A Minibinder for the N-Terminal Domain of a Plant Ecm29 Protein

The most distinctive residue of this site is a phenylalanine on the target's surface, flanked by other greasy side chains and ringed by charged and polar ones. The target is the proteasome component Ecm29 N-terminal domain-containing protein from Mesangiospermae, a large group of flowering plants; the sequence used may be one domain of it. The binder is a minibinder built from helices.

Target sequence: MAEPSAAPPAPTDAEREDALDRMLTWLALAEDARLAPLLVRVLPYAITSFASTSTSVRKLAMEILSHINKRVKHRPEISLPMLDLWKIYTESASTSIVRNFCIVYIEMAFERLPSEV

Starting binder sequence: MSREAELRLRAERLFLKILAAILDIASEARDSEDEESRERYDKAFDLFEQLFDAANNGSPEEAIKKYEKIMIMAEALS

Backbone model:
Amino acid sequence: MAEPSAAPPAPTDAEREDALDRMLTWLALAEDARLAPLLVRVLPYAITSFASTSTSVRKLAMEILSHINKRVKHRPEISLPMLDLWKIYTESASTSIVRNFCIVYIEMAFERLPSEV
Amino acid sequence: MSREAELRLRAERLFLKILAAILDIASEARDSEDEESRERYDKAFDLFEQLFDAANNGSPEEAIKKYEKIMIMAEALS
């Protein structure tokens, strides 16, 4: 019996740069009303990219995070993907820096929930 | 709590405070595209790179010393 497929290999730095560039374009073109579902993919990807030793990858990831923060700062109705961030936070493979980025955005996500959640 | 666990917790709390401050500065710098705003963004990214470097190199005690200096610079930049 064949072994179950493993998780896909982690992207290379070049693959991360290409993906982060595309995500910046997606963010620039997205209307605020459609931003929350886009952030489900974009925010975890940018955060996990901070595990990279490449300054270019981290710089692109920071551009994405600063863009997201600007877009959501005065729009508390735009939810953030808290459950996906918790998954990353609890993964044994996550570095300390990645976990710390998760904490920042989990706190922001929590503050955007209705009071009774 | 052991001394080591206390230092690790303190380092994590300082890191988070500095990270939040840097992200605020970087986000606000995107309000315009002039040269001053781009310089502020570049300085914010440079501070993040110092934070990243301090977190990845050295003991929690060494990191805390660097974090305290970075926080002063972030406060001056904000």

That phenylalanine is the target's Phe101. In the starting model, the binder's Leu19 and Phe48 pressed against it. Around them, binder Leu23 reached target Met62, Leu65 and Tyr105, while binder Phe45 and Phe52 lay against target Arg58. Charge pairs sat among these contacts, including binder Glu49 with target Arg58. All structures and binding effects described here are computed estimates, and only experiments could confirm them.

Each step below tried one or more swaps on the incumbent, the best design so far.

1. The first swap was alanine 26 to serine, on the binder's first helix. Ala26 only grazed the target's Ser66. Were the binder to take on this swap, the predicted result would be no real change in binding. Ser26 gained a hydrogen bond to target Ser66, but one polar contact probably added little over the water it replaced. The starting design remained the incumbent.

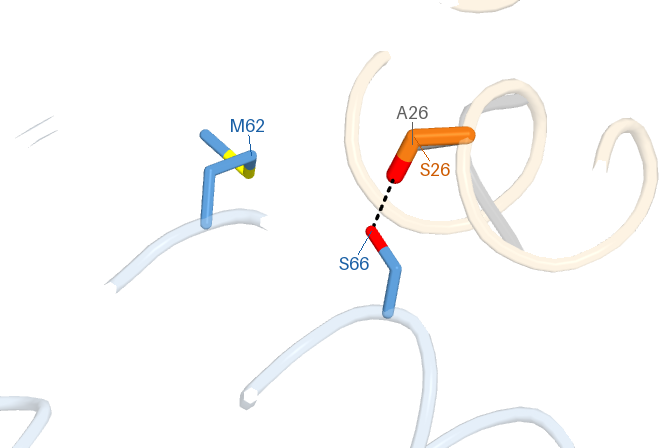
Alanine 26 to serine, with the old side chain in gray, the new one in orange and the target's Met62 and Ser66 in blue. The close-ups each come from a single predicted structure, whose polar contacts are dashed; the text goes by what most predictions agree on, which may be fewer bonds.

2. One position along the same helix, serine 27 was changed to asparagine. Ser27 had rested on the target's Asn69. The swap was evaluated for its effect on binding to the target, and the predicted call was unfavorable. The backbone of Asn27 hydrogen-bonded to target Ser66, and the residue touched Ser66 and Lys70. Elsewhere, binder Leu16 left target Asn100 and Ile103, and binder Glu28 lost its salt bridge with target Lys73. The larger side chain may have shifted the helix. The incumbent stayed.

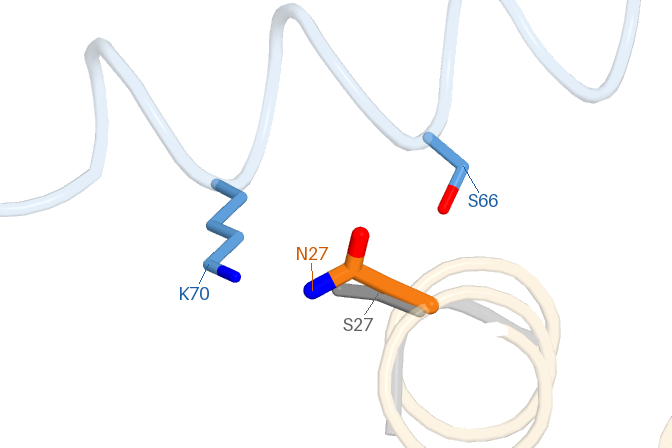
Serine 27 to asparagine near the target's Ser66 and Lys70, with the old binder laid onto the new pose.

3. The same residue was then tried as a leucine: serine 27 to leucine, again replacing a small side chain beside target Asn69. The model said the swap greatly weakened the interface with the target. It could not place the altered complex reliably, so there were no new contacts to interpret. A bulky, greasy side chain was probably a poor match for these polar neighbors. The incumbent kept its serine.

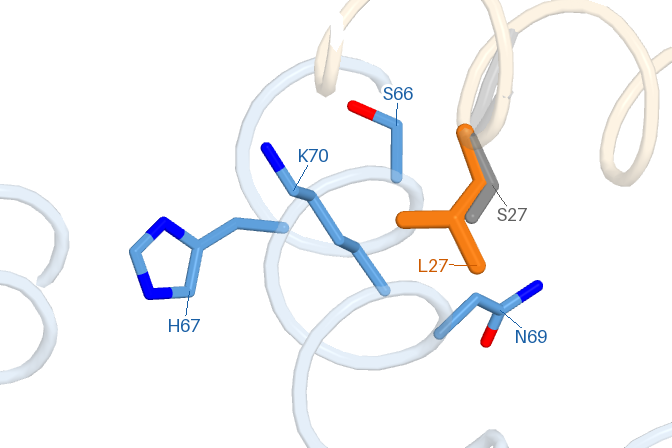
Serine 27 to leucine near the target's Ser66, His67, Asn69 and Lys70, with the variant laid onto the earlier design's pose.

4. Three swaps on the second helix came together: aspartate 42 to glutamine, glutamate 49 to leucine and phenylalanine 52 to isoleucine. Asp42 had grazed target Lys59, Glu49 had formed a salt bridge with target Arg58, and Phe52 had covered target Arg58 and Ile97. As far as binding the target goes, the set was predicted to be strongly detrimental. Gln42 and Leu49 made no lasting contact, and Ile52 kept only Ile97. Losing the charge pair with Arg58 may have contributed, though the shares cannot be separated. None of the three was carried forward.

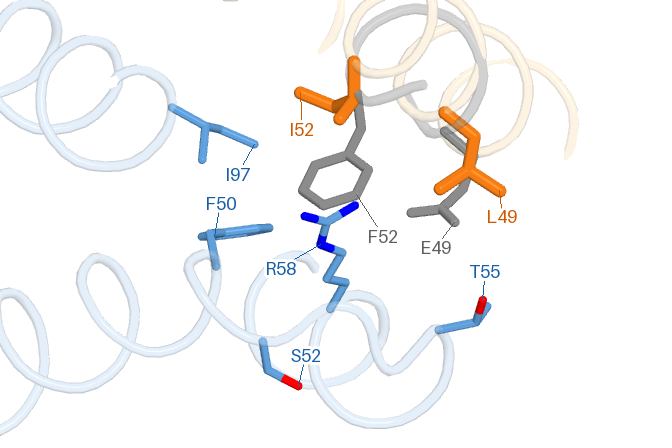
Phenylalanine 52 to isoleucine and glutamate 49 to leucine, near the target's Phe50, Ser52, Thr55, Arg58 and Ile97.

5. Next, glutamate 49 alone was swapped to tyrosine, replacing the partner of target Arg58's positive charge. The short version for this swap: likely much worse binding, by the model's estimate. The complex could not be placed with confidence, so Tyr49's contacts are unknown. The likely reason is that tyrosine, which is bulkier and uncharged, could not replace the salt bridge. The incumbent kept Glu49.

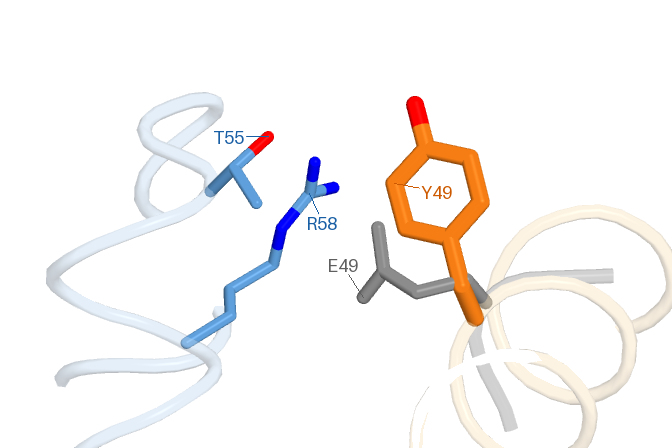
Glutamate 49 to tyrosine, near the target's Thr55 and Arg58.

6. Back on the first helix, leucine 19 was changed to phenylalanine. Leu19 had packed against target Phe101 and Val104, at the heart of the greasy patch. Were the binder to take on this swap, the result was predicted to be a large loss of binding. No dependable arrangement emerged from the modelling. Phenylalanine is also hydrophobic, so greasiness alone was not enough; its larger ring may not have fitted. Leu19 stayed.

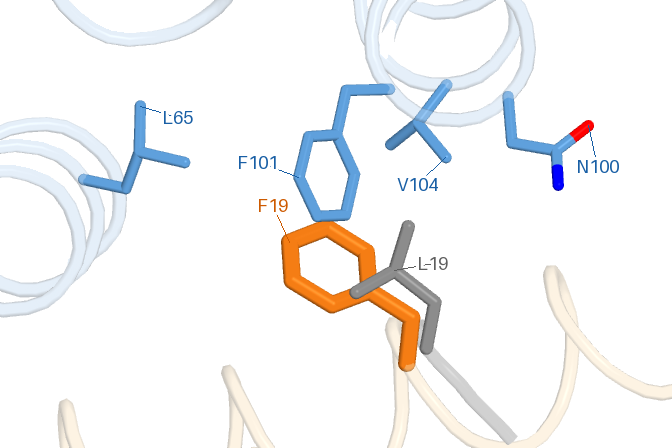
Leucine 19 to phenylalanine, near the target's Leu65, Asn100, Phe101 and Val104.

7. Methionine 73 to glutamate was a swap on the third helix, where Met73 had no lasting contact with the target. It was evaluated for its effect on binding, and the predicted call was favorable. Glu73 did not touch the target either, and binder Tyr41 lost its packing against target Glu63. The contacts therefore do not explain the gain. The design with Glu73 became the incumbent.

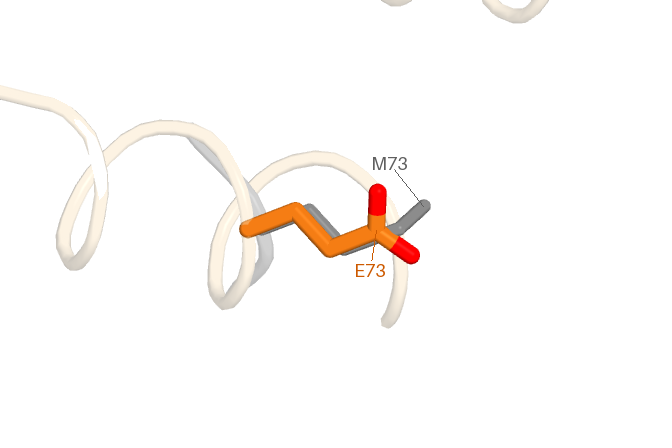
Methionine 73 to glutamate on the binder's third helix, with no target residue close enough to be drawn.

8. Position 26 was then revisited with a larger side chain: alanine 26 to methionine. Ala26 still did little more than brush target Ser66. The model said this swap strengthened the interface with the target. Met26 settled on target Met62, while binder Ser27 bonded to the backbone of target Lys70 and binder Arg30 to target His67. The likely reason is that a long, flexible hydrophobic chain covered greasy surface alanine could not reach. Met26 was carried forward.

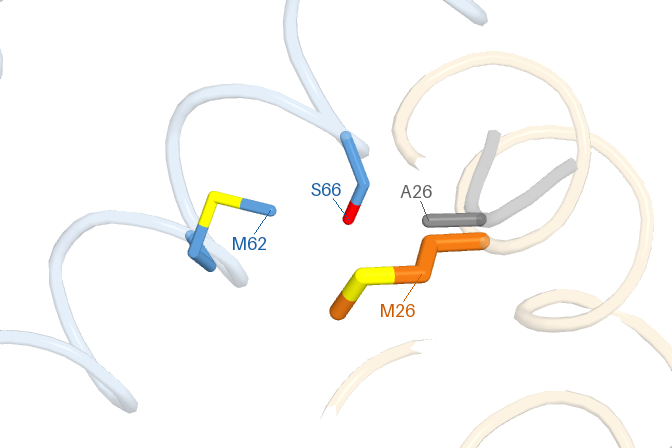
Alanine 26 to methionine, near the target's Met62 and Ser66.

9. Three swaps followed together: aspartate 31 to glutamine, phenylalanine 48 to lysine and phenylalanine 52 to glutamate. Asp31, in the loop after the first helix, had paired with target Lys70. Phe48 had packed against target Phe50, Arg58, Met62 and Phe101, and Phe52 against target Arg58 and Ile97. As far as binding the target goes, the set was predicted to be strongly detrimental. No trustworthy placement resulted. Putting charges where two aromatic rings had covered greasy surface probably hurt, but the individual effects remain unresolved. All three were dropped.

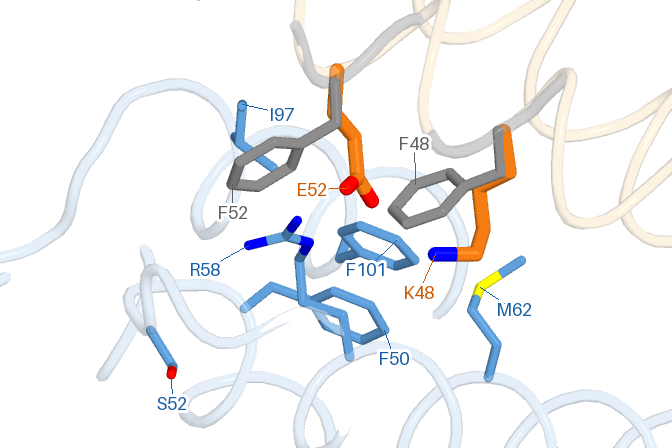
Phenylalanine 48 to lysine and phenylalanine 52 to glutamate, near the target's Phe50, Ser52, Arg58, Met62, Ile97 and Phe101, with the variant laid onto the earlier design's pose.

10. A milder trio on the second helix came next: phenylalanine 45 to leucine, glutamate 49 to aspartate and phenylalanine 52 to valine. Phe45 had packed against target Thr55, Arg58, Lys59 and Met62; Glu49 had hydrogen-bonded to Thr55 and paired with Arg58; Phe52 had covered Arg58 and Ile97. The short version for the set: likely far worse binding, as modelled. Leu45 kept only Lys59 and Met62, Val52 kept only Ile97, and Asp49 made no lasting contact. All three side chains were smaller, which probably left gaps. The incumbent was unchanged.

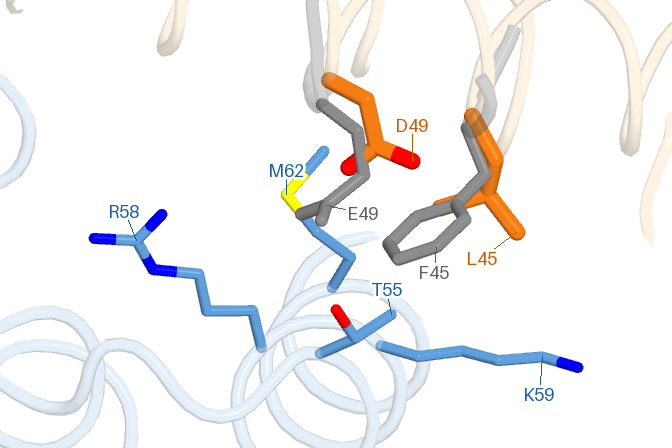
Phenylalanine 45 to leucine and glutamate 49 to aspartate, near the target's Thr55, Arg58, Lys59 and Met62.

11. Leucine 19 was tested again, this time as leucine 19 to lysine. In the incumbent, Leu19 packed against target Phe101. Were the binder to take on this swap, a large loss of binding would be the predicted result. The modelled complex was again too uncertain to read. A positive charge facing a hydrophobic patch is costly to bury, which is the likely reason. Leu19 remained.

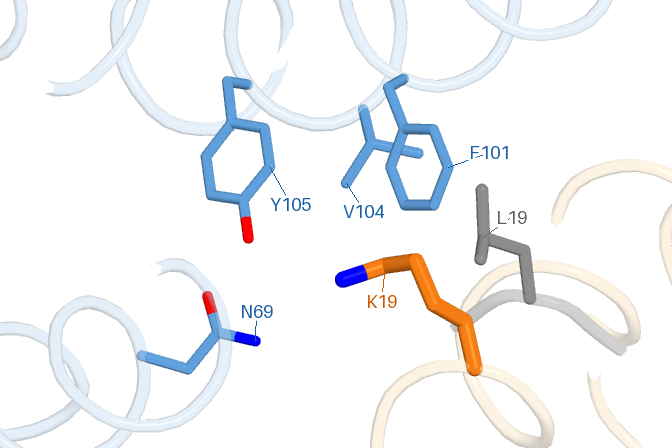
Leucine 19 to lysine, near the target's Asn69, Phe101, Val104 and Tyr105.

12. Phenylalanine 48 to tyrosine was a subtle swap, adding a single hydroxyl group to a ring that touched target Phe50, Arg58, Met62 and Phe101. Evaluated for its effect on binding to the target, it was predicted to be strongly unfavorable. Tyr48 kept Phe50, Met62 and Phe101 but lost Arg58. The added polar group may have been poorly tolerated among greasy neighbors, though the surviving contacts do not fully account for so large a drop. Phe48 was retained.

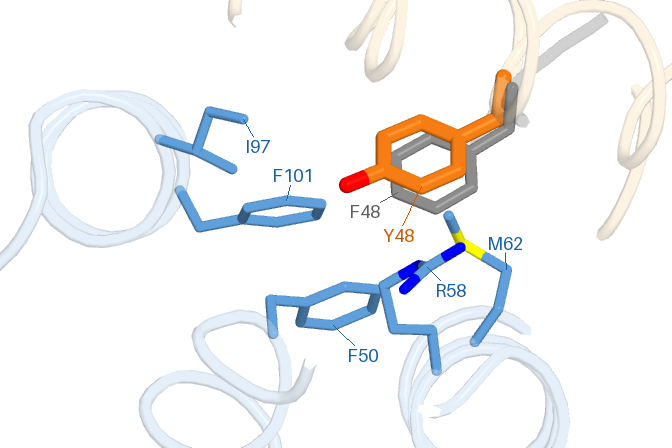
Phenylalanine 48 to tyrosine, near the target's Phe50, Arg58, Met62, Ile97 and Phe101.

13. Three swaps on the first helix were made at once: leucine 16 to isoleucine, alanine 20 to arginine and arginine 30 to valine. Leu16 had packed against target Asn100 and Ile103, Ala20 had made no lasting contact, and Arg30 had bonded to and packed against target Ser66 and His67. The model said the set strengthened the interface with the target. Ile16 kept its partners, Arg20 formed a salt bridge with target Glu107 and packed on Val104, and Val30 still covered Ser66 and His67. Binder Asp31 lost its salt bridge with target Lys70. The new charge pair is a plausible contributor, but no single swap can be credited. All three were carried forward.

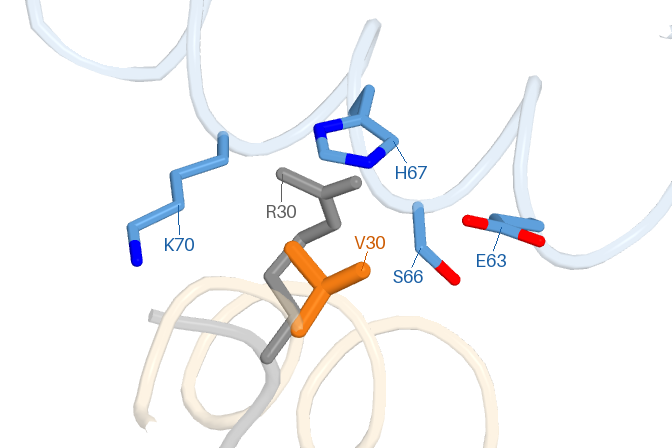
Arginine 30 to valine, near the target's Glu63, Ser66, His67 and Lys70.

14. Glutamate 12 to tyrosine was tried near the start of the first helix, where Glu12 made only slight contact with target Asn100 and Ile103. As far as binding the target goes, the swap was predicted to be neutral. Tyr12 packed against Asn100, while binder Ile16 moved from target Ile103 to Val104. One contact gained and another shifted may roughly have balanced. Glu12 stayed in the incumbent.

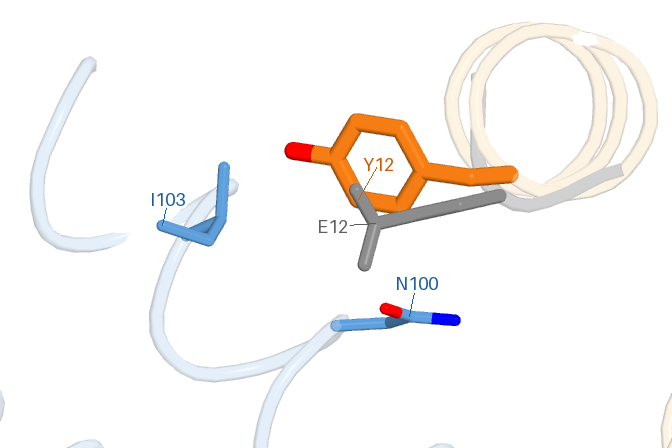
Glutamate 12 to tyrosine, near the target's Asn100 and Ile103.

15. The next set was leucine 23 to valine, methionine 26 to glutamine and alanine 55 to tyrosine. Leu23 had packed against target Met62, Leu65 and Tyr105, Met26 against Met62, and Ala55, on the second helix, against Ile97. The short version for the set: likely far worse binding, by prediction. Val23 made only loose contacts, Gln26 still lay on Met62, and Tyr55 packed on target Ser96 and hydrogen-bonded to its backbone. The shorter valine may have left the greasy patch underfilled, but the blame cannot be assigned. None was kept.

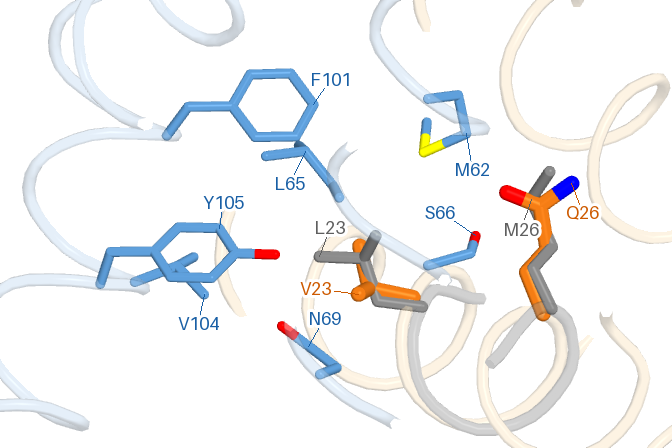
Leucine 23 to valine and methionine 26 to glutamine, near the target's Met62, Leu65, Ser66, Asn69, Phe101, Val104 and Tyr105.

16. Another trio combined glutamate 12 to leucine, arginine 20 to lysine and phenylalanine 52 to tyrosine. Glu12 had grazed target Asn100 and Ile103, Arg20 had paired with target Glu107, and Phe52 had covered target Arg58 and Ile97. Were the binder to take on all three, the predicted result would be essentially no change in binding. Leu12 packed on Ile103, Lys20 preserved the salt bridge, and Tyr52 kept its packing while bonding to the backbone of target Phe50 and Ser52. Each swap broadly preserved the local chemistry, which may explain the flat result. The incumbent stayed.

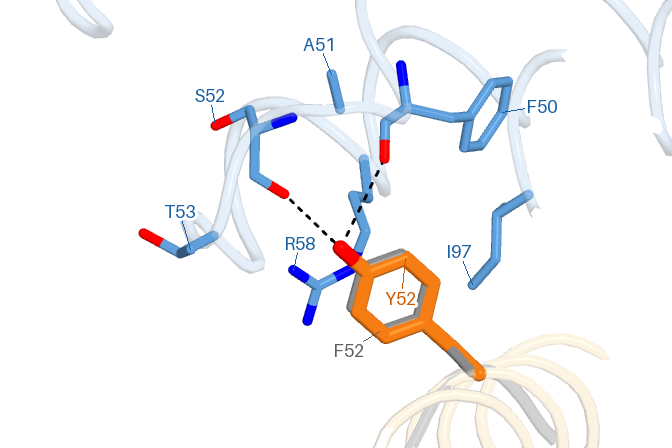
Phenylalanine 52 to tyrosine, made alongside two other swaps, near the target's Phe50, Ala51, Ser52, Thr53, Arg58 and Ile97.

17. Phenylalanine 52 to tyrosine was then tested alone, at the same ring over target Arg58 and Ile97. Evaluated for its effect on binding to the target, it received a predicted call of neutral. Tyr52 again kept both packing partners and bonded to the backbone of Phe50 and Ser52. The new hydrogen bonds may merely have offset the cost of burying a more polar ring. Phe52 remained.

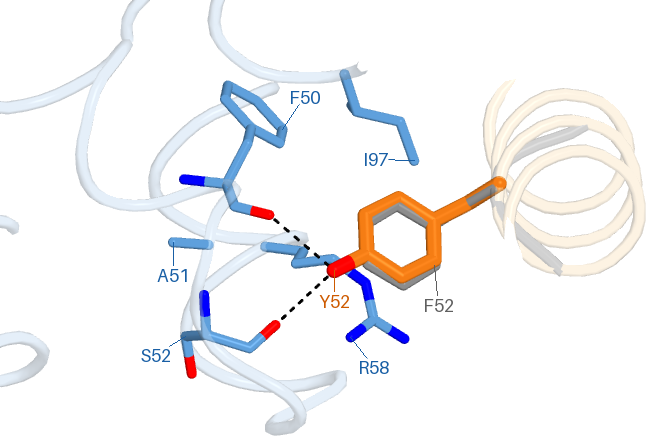
Phenylalanine 52 to tyrosine as a single swap, near the target's Phe50, Ala51, Ser52, Arg58 and Ile97.

18. Three swaps affecting charge came together: leucine 19 to glutamate, arginine 20 to glutamine and glutamate 49 to leucine. Leu19 had packed against target Phe101 and Val104, Arg20 had paired with target Glu107, and Glu49 had bonded to target Thr55 and paired with Arg58. The model said the set weakened the interface with the target. Glu19 still touched Phe101 and Val104, Gln20 kept only Val104, and Leu49 barely reached Thr55 and Arg58. Losing two salt bridges probably mattered, though the bundle hides each share. The incumbent held.

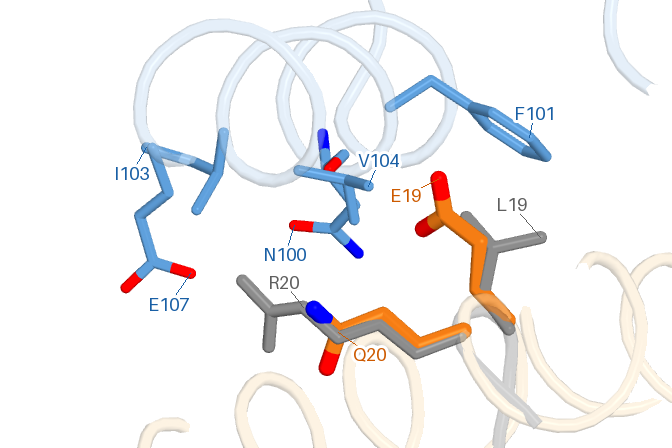
Leucine 19 to glutamate and arginine 20 to glutamine, near the target's Asn100, Phe101, Ile103, Val104 and Glu107.

19. Aspartate 31 to asparagine removed a negative charge from the loop, where Asp31 packed against target His67 but no longer paired with Lys70. As far as binding the target goes, the swap was predicted to be neutral. Asn31 made only faint contact with His67 and Lys70. With no salt bridge left to lose, removing the charge probably cost little. Asp31 stayed.

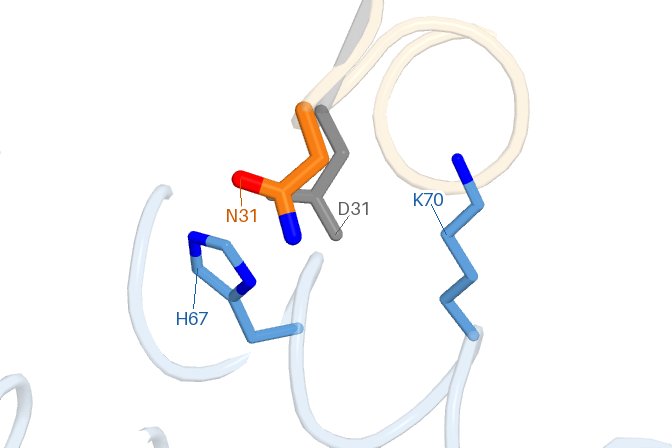
Aspartate 31 to asparagine, near the target's His67 and Lys70.

The overall best was the design reached at step 13, carrying Ile16, Arg20, Met26, Val30 and Glu73. It was predicted to bind far better than the starting design, through a confidently modelled interface.

Final binder sequence: MSREAELRLRAERLFIKILRAILDIMSEAVDSEDEESRERYDKAFDLFEQLFDAANNGSPEEAIKKYEKIMIEAEALS

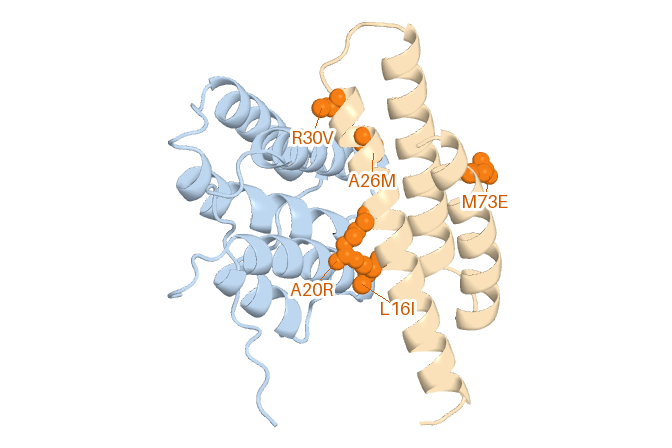
The whole final complex, with the target in pale blue, the binder in pale orange and the side chains that differ from the start as orange spheres.

What this target wants from a binder, as far as the predictions go, is a closely fitted greasy core framed by matching charges. At position 19, beside target Phe101 and Val104, they favor leucine: phenylalanine and lysine each fared far worse alone, and glutamate appeared in a weaker set. Position 48 favors phenylalanine, since even tyrosine was costly. Position 52 accepts either phenylalanine or tyrosine; smaller or charged replacements appeared only in losing sets, so their own cost is uncertain. The same doubt covers trimming Phe45 or Leu23, although keeping their bulk is the safer choice.

Around that core, the predictions favor glutamate at position 49, facing target Arg58. Tyrosine failed there alone, while leucine and aspartate failed in company. A positive side chain at position 20 suits target Glu107, with lysine seemingly as good as arginine, though neither was tested alone. Position 27 should stay small, as both asparagine and leucine did worse than serine. Position 26 gained from methionine's reach over target Met62, whereas serine added nothing. Valine at position 30 is compatible with a strong design, but its own effect is unknown.

Positions 12 and 31 tolerated the single swaps tried, so they offer freedom more than strength. Glu73 helped without touching the target, a reminder that contacts do not explain everything. Above all, the predictions advise against placing charge on the greasy patch, overfilling position 19 or 27, or giving up the partner of Arg58.